Substitutions in a minibinder against a bacterial plasmid maintenance system killer protein

The starting design is a 78-residue helical minibinder that sits against the helices and a strand of its target, a bacterial plasmid maintenance system killer protein.

Starting design: QNFHTLKDLTPKPGLSDAEQAALEAREDELSAPHDAFQDYLSRLEREAGGDEAEQRRIREIKAEALREHDAVLAKLYQ

Target: MSAPPFELLFTTEAEKVIVDLRSQQQFASKFKKVRKALRLLEQEGPRHPGSHSHDDKSVPGPEGATLWESYVENRTPSAWRIWWIYGPGEGQLTIVTIGPHP

A model of the two together, with the target as the first chain:
Amino acid sequence: MSAPPFELLFTTEAEKVIVDLRSQQQFASKFKKVRKALRLLEQEGPRHPGSHSHDDKSVPGPEGATLWESYVENRTPSAWRIWWIYGPGEGQLTIVTIGPHP
Amino acid sequence: QNFHTLKDLTPKPGLSDAEQAALEAREDELSAPHDAFQDYLSRLEREAGGDEAEQRRIREIKAEALREHDAVLAKLYQ
Repeated sequence: MSAPPFELLFTTEAEKVIVDLRSQQQFASKFKKVRKALRLLEQEGPRHPGSHSHDDKSVPGPEGATLWESYVENRTPSAWRIWWIYGPGEGQLTIVTIGPHP
Repeated sequence: QNFHTLKDLTPKPGLSDAEQAALEAREDELSAPHDAFQDYLSRLEREAGGDEAEQRRIREIKAEALREHDAVLAKLYQ
């Protein structure tokens, strides 16, 4: 079973993505999916199987932290993902950005 | 580093917890048949194999259905 709830922190980039999705009618279903994926990370933790979390060793996160990715939708090459790191404090995840895989 | 907390991940501002739960339940209710239809179309797209014309036709149907669903959700958020 996943760890206790995490506190989610957001970079300015991640916040802007979320605000933009919320404000555009053509992204309503994507916004719903992003919201559900973020809630899963927050409430069940990143090790819950439904998040499909993997580290991304090819791209370092902020200040060299290990960058992780979790899926927002079905796992296709272009599927949207949430990129995040543990911390900075205990029980926190920092959401770095959200979007399709390049 | 300066990170932000987002406390309100709802499609509209000012909802009580009960109102947000009700809205999300309605989202799920509306989304279930849409998701099933998209899954069915994706199966047909895979089964079309190398038939590019049929695959494009199916992708167009999927895109139209998605636009209609987005409009339905957007009305819910008004």

Near the binder's amino terminus, Phe3 rests on target Leu9, Thr11, Pro88 and Thr94, while His4 pairs backbones with target Phe10. In the binder's second helix, Glu24, Glu27 and Asp28 form salt bridges with a basic patch of target Lys32, Arg35, Lys36 and Arg39. In its third helix, Asp70, Leu73, Ala74 and Tyr77 cover the target from Gln25 to Ser29. All structures and outcomes here are computed, and none has experimental confirmation. Each variant is made from and compared with the incumbent, the best design so far.

Variant 1. Q: Is the version with glutamine in place of Glu27 predicted to be a better binder than the incumbent?

A: No, it is predicted to be a far poorer one. Glutamine still lies against target Lys32 but cannot keep the salt bridge to target Arg35. The side chains are nearly the same size, so the missing charge is the likely cause, even though binder Glu24 now reaches that arginine.

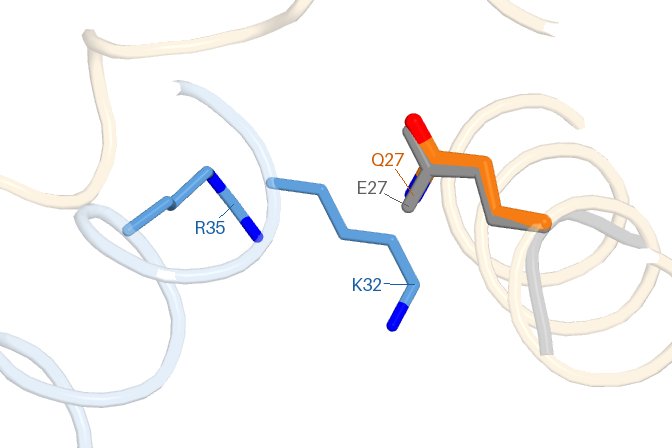
Glutamine (orange) in place of Glu27 (gray), with target Lys32 and Arg35 (blue). Only one of the repeated predictions is pictured each time, with dashes for its possible hydrogen bonds; the description keeps to bonds found in a majority of the models.

Variant 2. Q: With asparagine in place of Gln1, is the design expected to keep, gain or lose binding?

A: It is likely to keep it, and the incumbent stays. Neither amide holds a lasting contact with the target, which probably explains why shortening this terminal side chain matters so little.

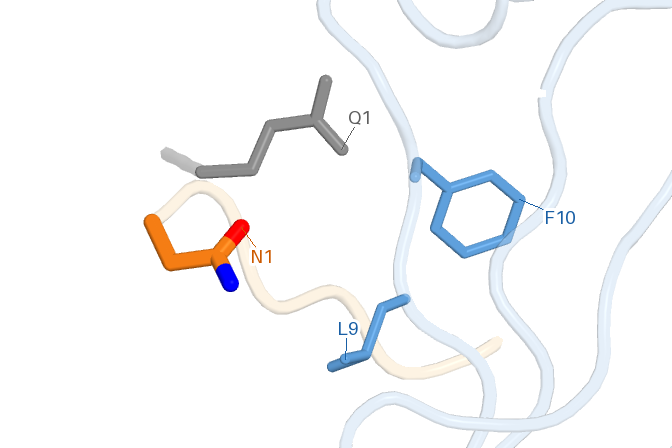
Asparagine in place of Gln1, with target Leu9 and Phe10 and the old binder overlaid on the new pose.

Variant 3. Q: Does arginine in place of Phe3 make the modelled association less stable?

A: No, it is predicted to become more stable, and this variant becomes the incumbent. Arginine keeps the packing on target Leu9, Pro88 and Thr94 while letting go of Thr11. Elsewhere, binder His4 adds a hydrogen bond to the target's Phe10 backbone, and binder Glu24 and Tyr77 engage target Arg35. Arginine's long stem may stand in for the ring while its charged tip suits polar surroundings.

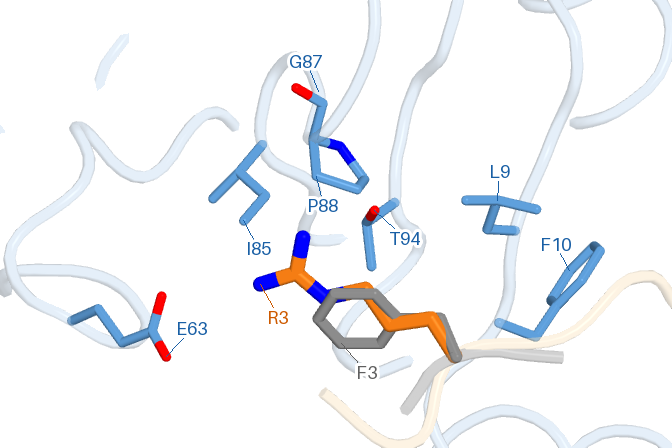
Arginine in place of Phe3, with target Leu9, Glu63, Pro88 and Thr94.

Variant 4. Q: How is predicted binding affected by tryptophan in place of Asp70?

A: Very negatively. Aspartate lies against target Gln26 and hydrogen-bonds to the backbone and side chain of target Ser29. With tryptophan, the binder cannot be placed reliably, so its new contacts are unknown. A bulky ring plausibly fits badly where a small polar group meets the target's backbone.

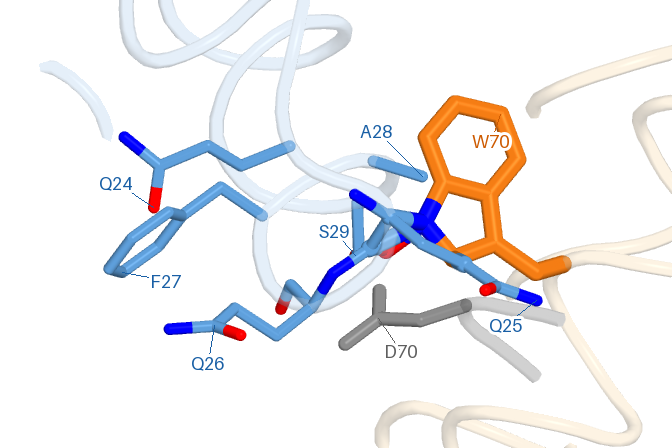
Tryptophan in place of Asp70, with target Gln24 through Ser29.

Variant 5. Q: What is the impact of lysine in place of Ala74 on computed binding strength?

A: It decreases sharply. Lysine touches target Gln25 as alanine does, but the binder shifts, and its Arg3 leaves target Leu9, Pro88 and Thr94. New contacts between binder Leu6 and target Leu38 and Arg39 do not compensate. The long, charged side chain may be hard to accommodate in the original pose.

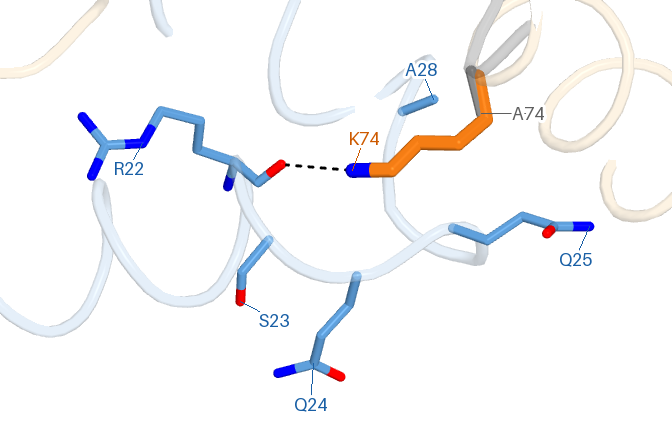
Lysine in place of Ala74, with target Arg22, Gln25 and Ala28.

Variant 6. Q: Briefly, what do asparagine in place of Gln1, arginine in place of Asn2 and asparagine in place of Asp70 do to predicted binding?

A: They improve it, and all three pass into the new incumbent. Binder Asn1 makes no lasting contact, and Arg2, like its predecessor, only grazes target Phe10 through Thr12. Binder Asn70 gives up the bond to the target's Ser29 side chain, but hydrogen-bonds to the backbone of Gln26 and Ser29 and adds packing on Ala28. An amide can both donate and accept hydrogen bonds, which may suit this backbone, though no single substitution can be credited.

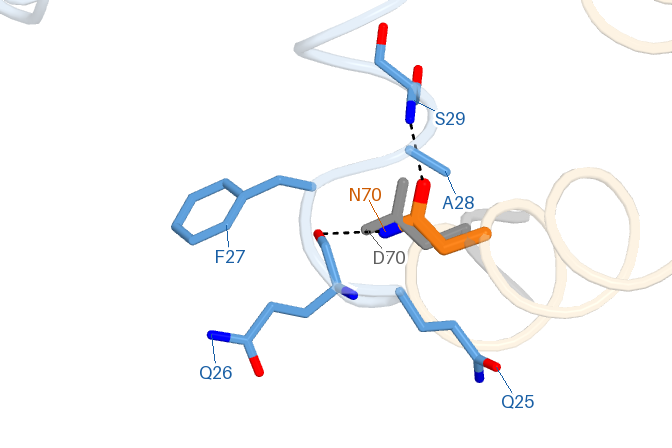
Asparagine in place of Asp70, with target Gln25 through Ser29.

Variant 7. Q: Is the version with phenylalanine in place of Arg3, valine in place of His4 and methionine in place of Gln38 predicted to bind better than the incumbent?

A: No, it is predicted to bind more poorly. In the incumbent, Arg3 now has a salt bridge to target Glu63 as well as its packing, whereas phenylalanine retains only target Leu9. Valine touches target Phe10 and Glu15 without histidine's hydrogen bonds to them. Binder position 38 has no lasting contact either way, so the lost polar contacts are the likelier cause.

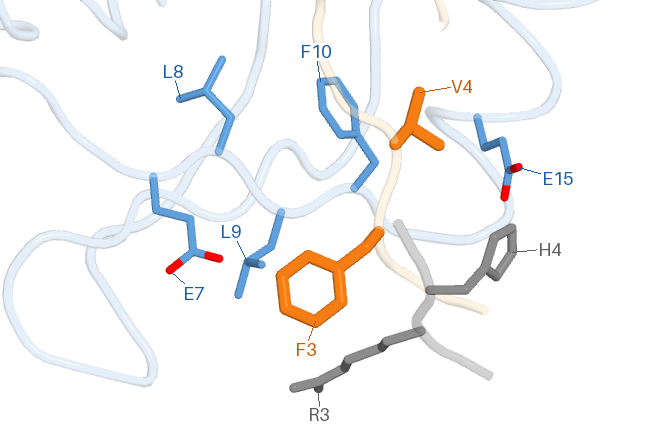
Phenylalanine in place of Arg3 and valine in place of His4, with the binders overlaid beside target Glu7 through Phe10 and Glu15.

Variant 8. Q: With just phenylalanine in place of Arg3, is the design expected to keep, gain or lose binding?

A: It is likely to lose binding. The ring lies along target Leu9, Phe10 and Thr11, giving up Glu63, Pro88 and Thr94. Binder His4 also loses its backbone pairing with target Phe10, suggesting that arginine helps hold this segment in position.

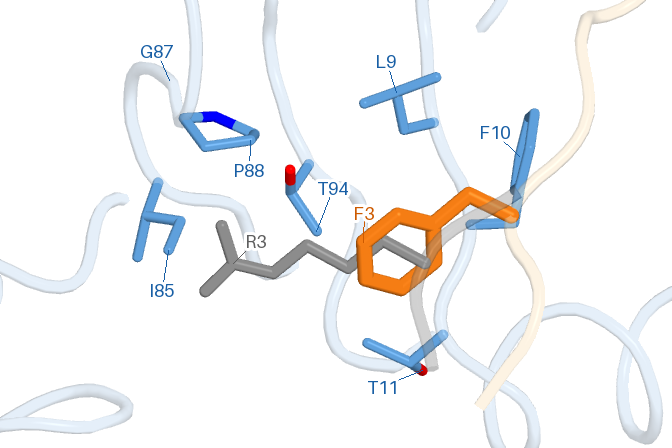
Phenylalanine in place of Arg3, with target Leu9, Phe10, Thr11, Pro88 and Thr94.

Variant 9. Q: Does asparagine in place of Ala71 make the modelled association less stable?

A: Yes, it is predicted to become less stable. Alanine only brushes target Gln25, whereas asparagine hydrogen-bonds to it. However, binder Arg3 loses target Glu63, Pro88 and Thr94, so the local gain seems to carry a cost elsewhere. The contacts do not show how these changes are linked.

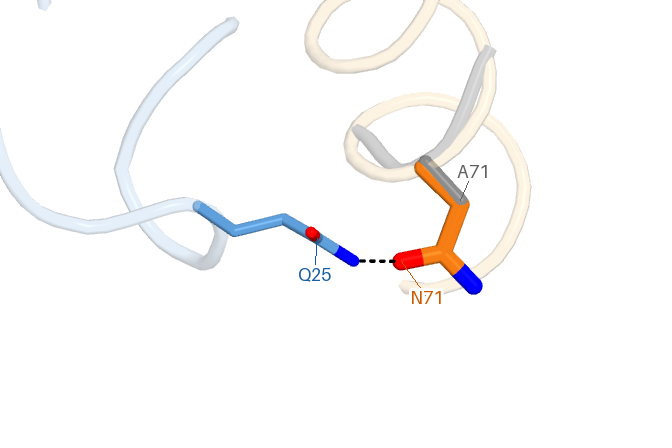
Asparagine in place of Ala71, with target Gln25.

Variant 10. Q: How is predicted binding affected by methionine in place of Leu66, tyrosine in place of Leu73 and glutamate in place of Tyr77?

A: Very negatively. In the incumbent, Leu73 rests on target Ala28 and Ser29, while binder Leu66 and Tyr77 make only glancing contact. The variant has no dependable modelled position. Crowding by the larger tyrosine at 73 is one possibility, but the three effects cannot be separated.

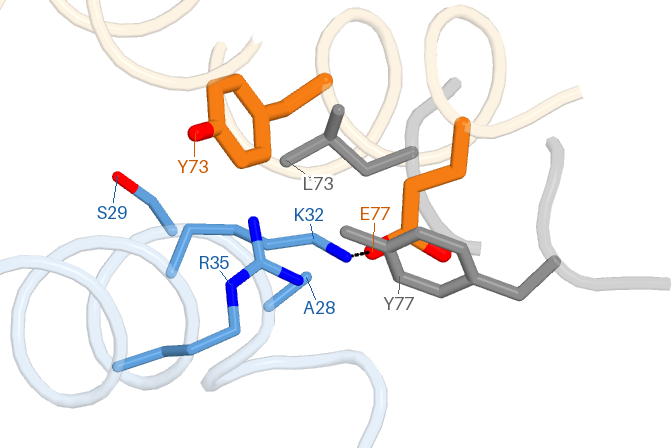
Tyrosine in place of Leu73 and glutamate in place of Tyr77, with target Ala28, Ser29, Lys32 and Arg35.

Variant 11. Q: What is the impact of tryptophan in place of Arg3 on computed binding strength?

A: It decreases. Tryptophan merely skims target Leu8, Leu9 and Phe10, replacing neither arginine's packing nor its salt bridge to target Glu63. A broad, rigid ring apparently cannot settle where the flexible cation does.

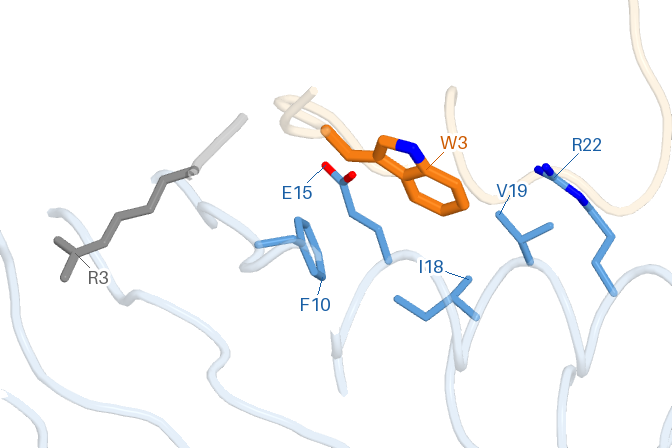
Tryptophan in place of Arg3, with the binders overlaid beside target Phe10, Glu15, Ile18, Val19 and Arg22.

Variant 12. Q: Briefly, what does leucine in place of His4 do to predicted binding?

A: It impairs it. Like valine, leucine touches target Phe10 and Glu15 but forms no hydrogen bonds with them. Binder Arg3 also comes away from target Leu9, Glu63 and Pro88. Histidine's polar ring probably helps align this stretch in a way that a hydrocarbon cannot.

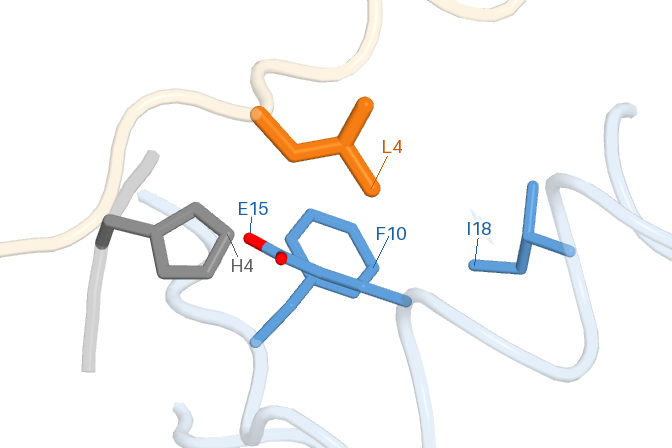
Leucine in place of His4, with the binders overlaid beside target Phe10, Glu15 and Ile18.

Variant 13. Q: Is the version with methionine in place of Arg3 predicted to be a better binder than the incumbent?

A: No, it is predicted to be a poorer one. Methionine keeps target Leu9 but loses Pro88, Thr94 and the Glu63 salt bridge. Since it too is long and flexible, the result suggests that arginine's charged tip contributes.

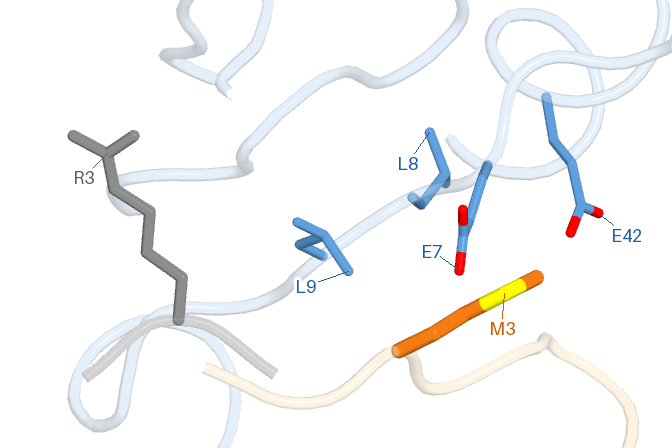
Methionine in place of Arg3, with the binders overlaid beside target Glu7, Leu8, Leu9 and Glu42.

Variant 14. Q: With alanine in place of Arg2, phenylalanine in place of Arg3 and glutamine in place of Tyr77, is the design expected to keep, gain or lose binding?

A: It is likely to keep it, and the incumbent stays. Binder Ala2 loses an already faint contact, and Phe3 only grazes target Phe10. Binder Gln77, however, packs against target Ala28 and hydrogen-bonds to its backbone, where tyrosine hardly makes contact. Because phenylalanine alone is unfavorable, one or both of the other substitutions seem to compensate.

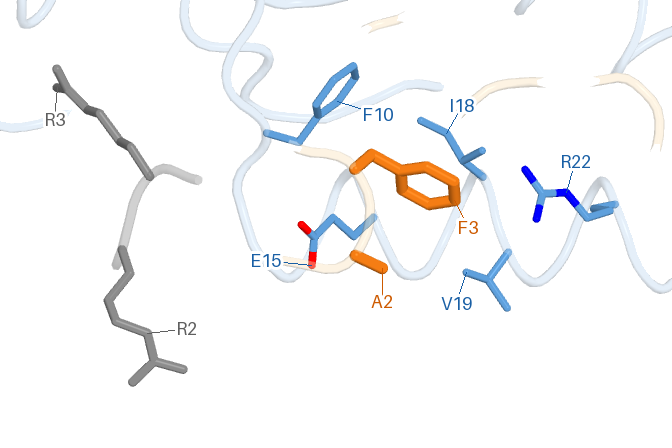
Alanine in place of Arg2 and phenylalanine in place of Arg3, with the binders overlaid beside target Phe10, Glu15, Ile18 and Arg22.

Variant 15. Q: Does aspartate in place of Glu24 make the modelled association less stable?

A: Yes, it is predicted to become far less stable. Local contacts do not explain this, since aspartate keeps the salt bridge to target Arg39 and adds Lys36. The shorter side chain may pull the binder out of alignment: its Arg2 engages target Phe10 and Glu15, while its Arg3 trades target Glu63, Pro88 and Thr94 for Glu7.

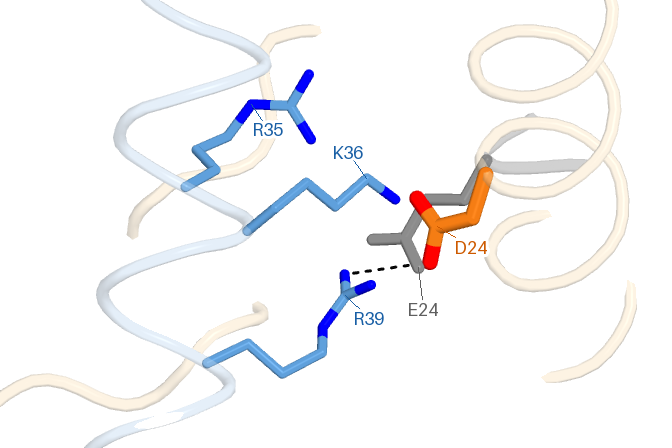
Aspartate in place of Glu24, with target Arg35, Lys36 and Arg39.

Variant 16. Q: How is predicted binding affected by histidine in place of Arg3, phenylalanine in place of Asp28 and arginine in place of His69?

A: Very negatively, and no trustworthy arrangement of the complex emerges. Phenylalanine cannot reproduce aspartate's salt bridges to target Lys32 and Lys36, and histidine lacks arginine's reach toward target Glu63. The incumbent's His69 only brushes target Ser29. Lost charge pairing is a plausible cause, but no substitution is isolated.

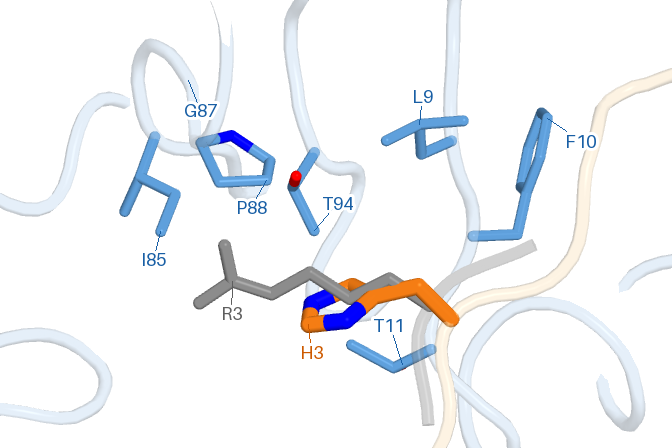
Histidine in place of Arg3, with target Leu9, Phe10, Pro88 and Thr94.

Variant 17. Q: What is the impact of alanine in place of Pro11 on computed binding strength?

A: It increases, and this variant becomes the incumbent. Proline rests on target Phe31 and Arg35, whereas alanine's backbone hydrogen-bonds to target Arg22. The binder shifts, bringing its Leu6 onto target Leu38 and Arg39 and its Leu9 onto target Phe10, while its Arg3 releases target Glu63, Pro88 and Thr94. Removing proline's ring may free the loop to find a better fit.

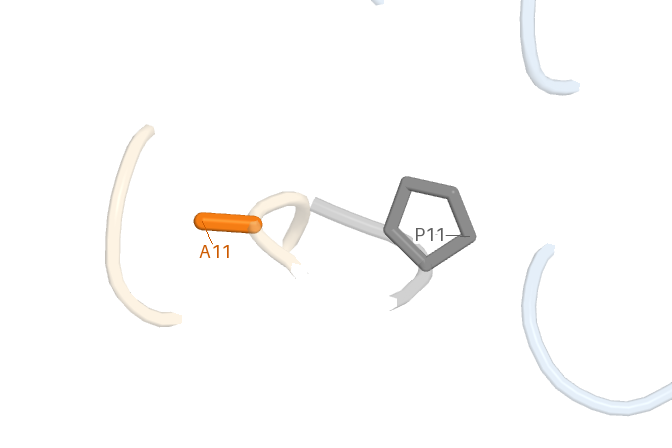
Alanine in place of Pro11, with the old binder overlaid on the new pose.

Variant 17 is the best design overall, with a confidently modelled interface and far better predicted binding than the start. It carries asparagine in place of Gln1, arginine in place of both Asn2 and Phe3, alanine in place of Pro11 and asparagine in place of Asp70.

Final design: NRRHTLKDLTAKPGLSDAEQAALEAREDELSAPHDAFQDYLSRLEREAGGDEAEQRRIREIKAEALREHNAVLAKLYQ

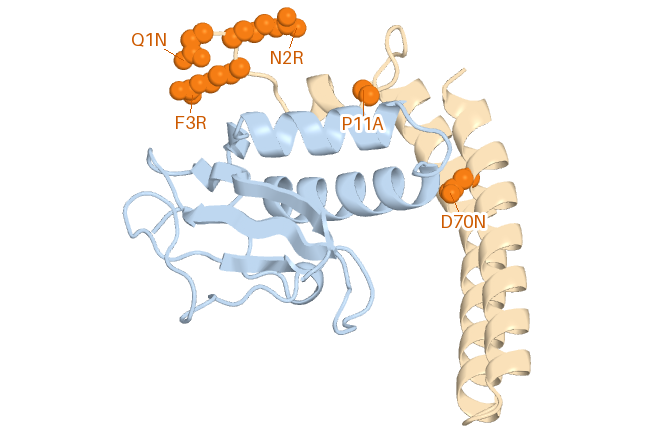
The final complex, with the target pale blue, the binder pale orange and the side chains that differ from the start as orange spheres.

Against the target's basic helix, the predictions favor the binder's acidic Glu24, Glu27 and Asp28, with length apparently important at 24 and charge at 27. Against target Gln25 through Ser29, they favor a compact hydrogen-bonding residue at binder position 70 and alanines at 71 and 74, with Leu73 supplying packing.

At the binder's amino terminus, they favor arginine at 3, histidine at 4 and alanine over proline at 11, with the binder's Leu6 and Leu9 covering hydrophobic target residues. Arginine outperforms every lone replacement tried, although its salt bridge to target Glu63 appears dispensable in the final pose. The changes to avoid, as modelled, are neutralizing Glu27, shortening Glu24, putting larger side chains at 70, 71 or 74, and making lone hydrophobic substitutions at 3 or 4.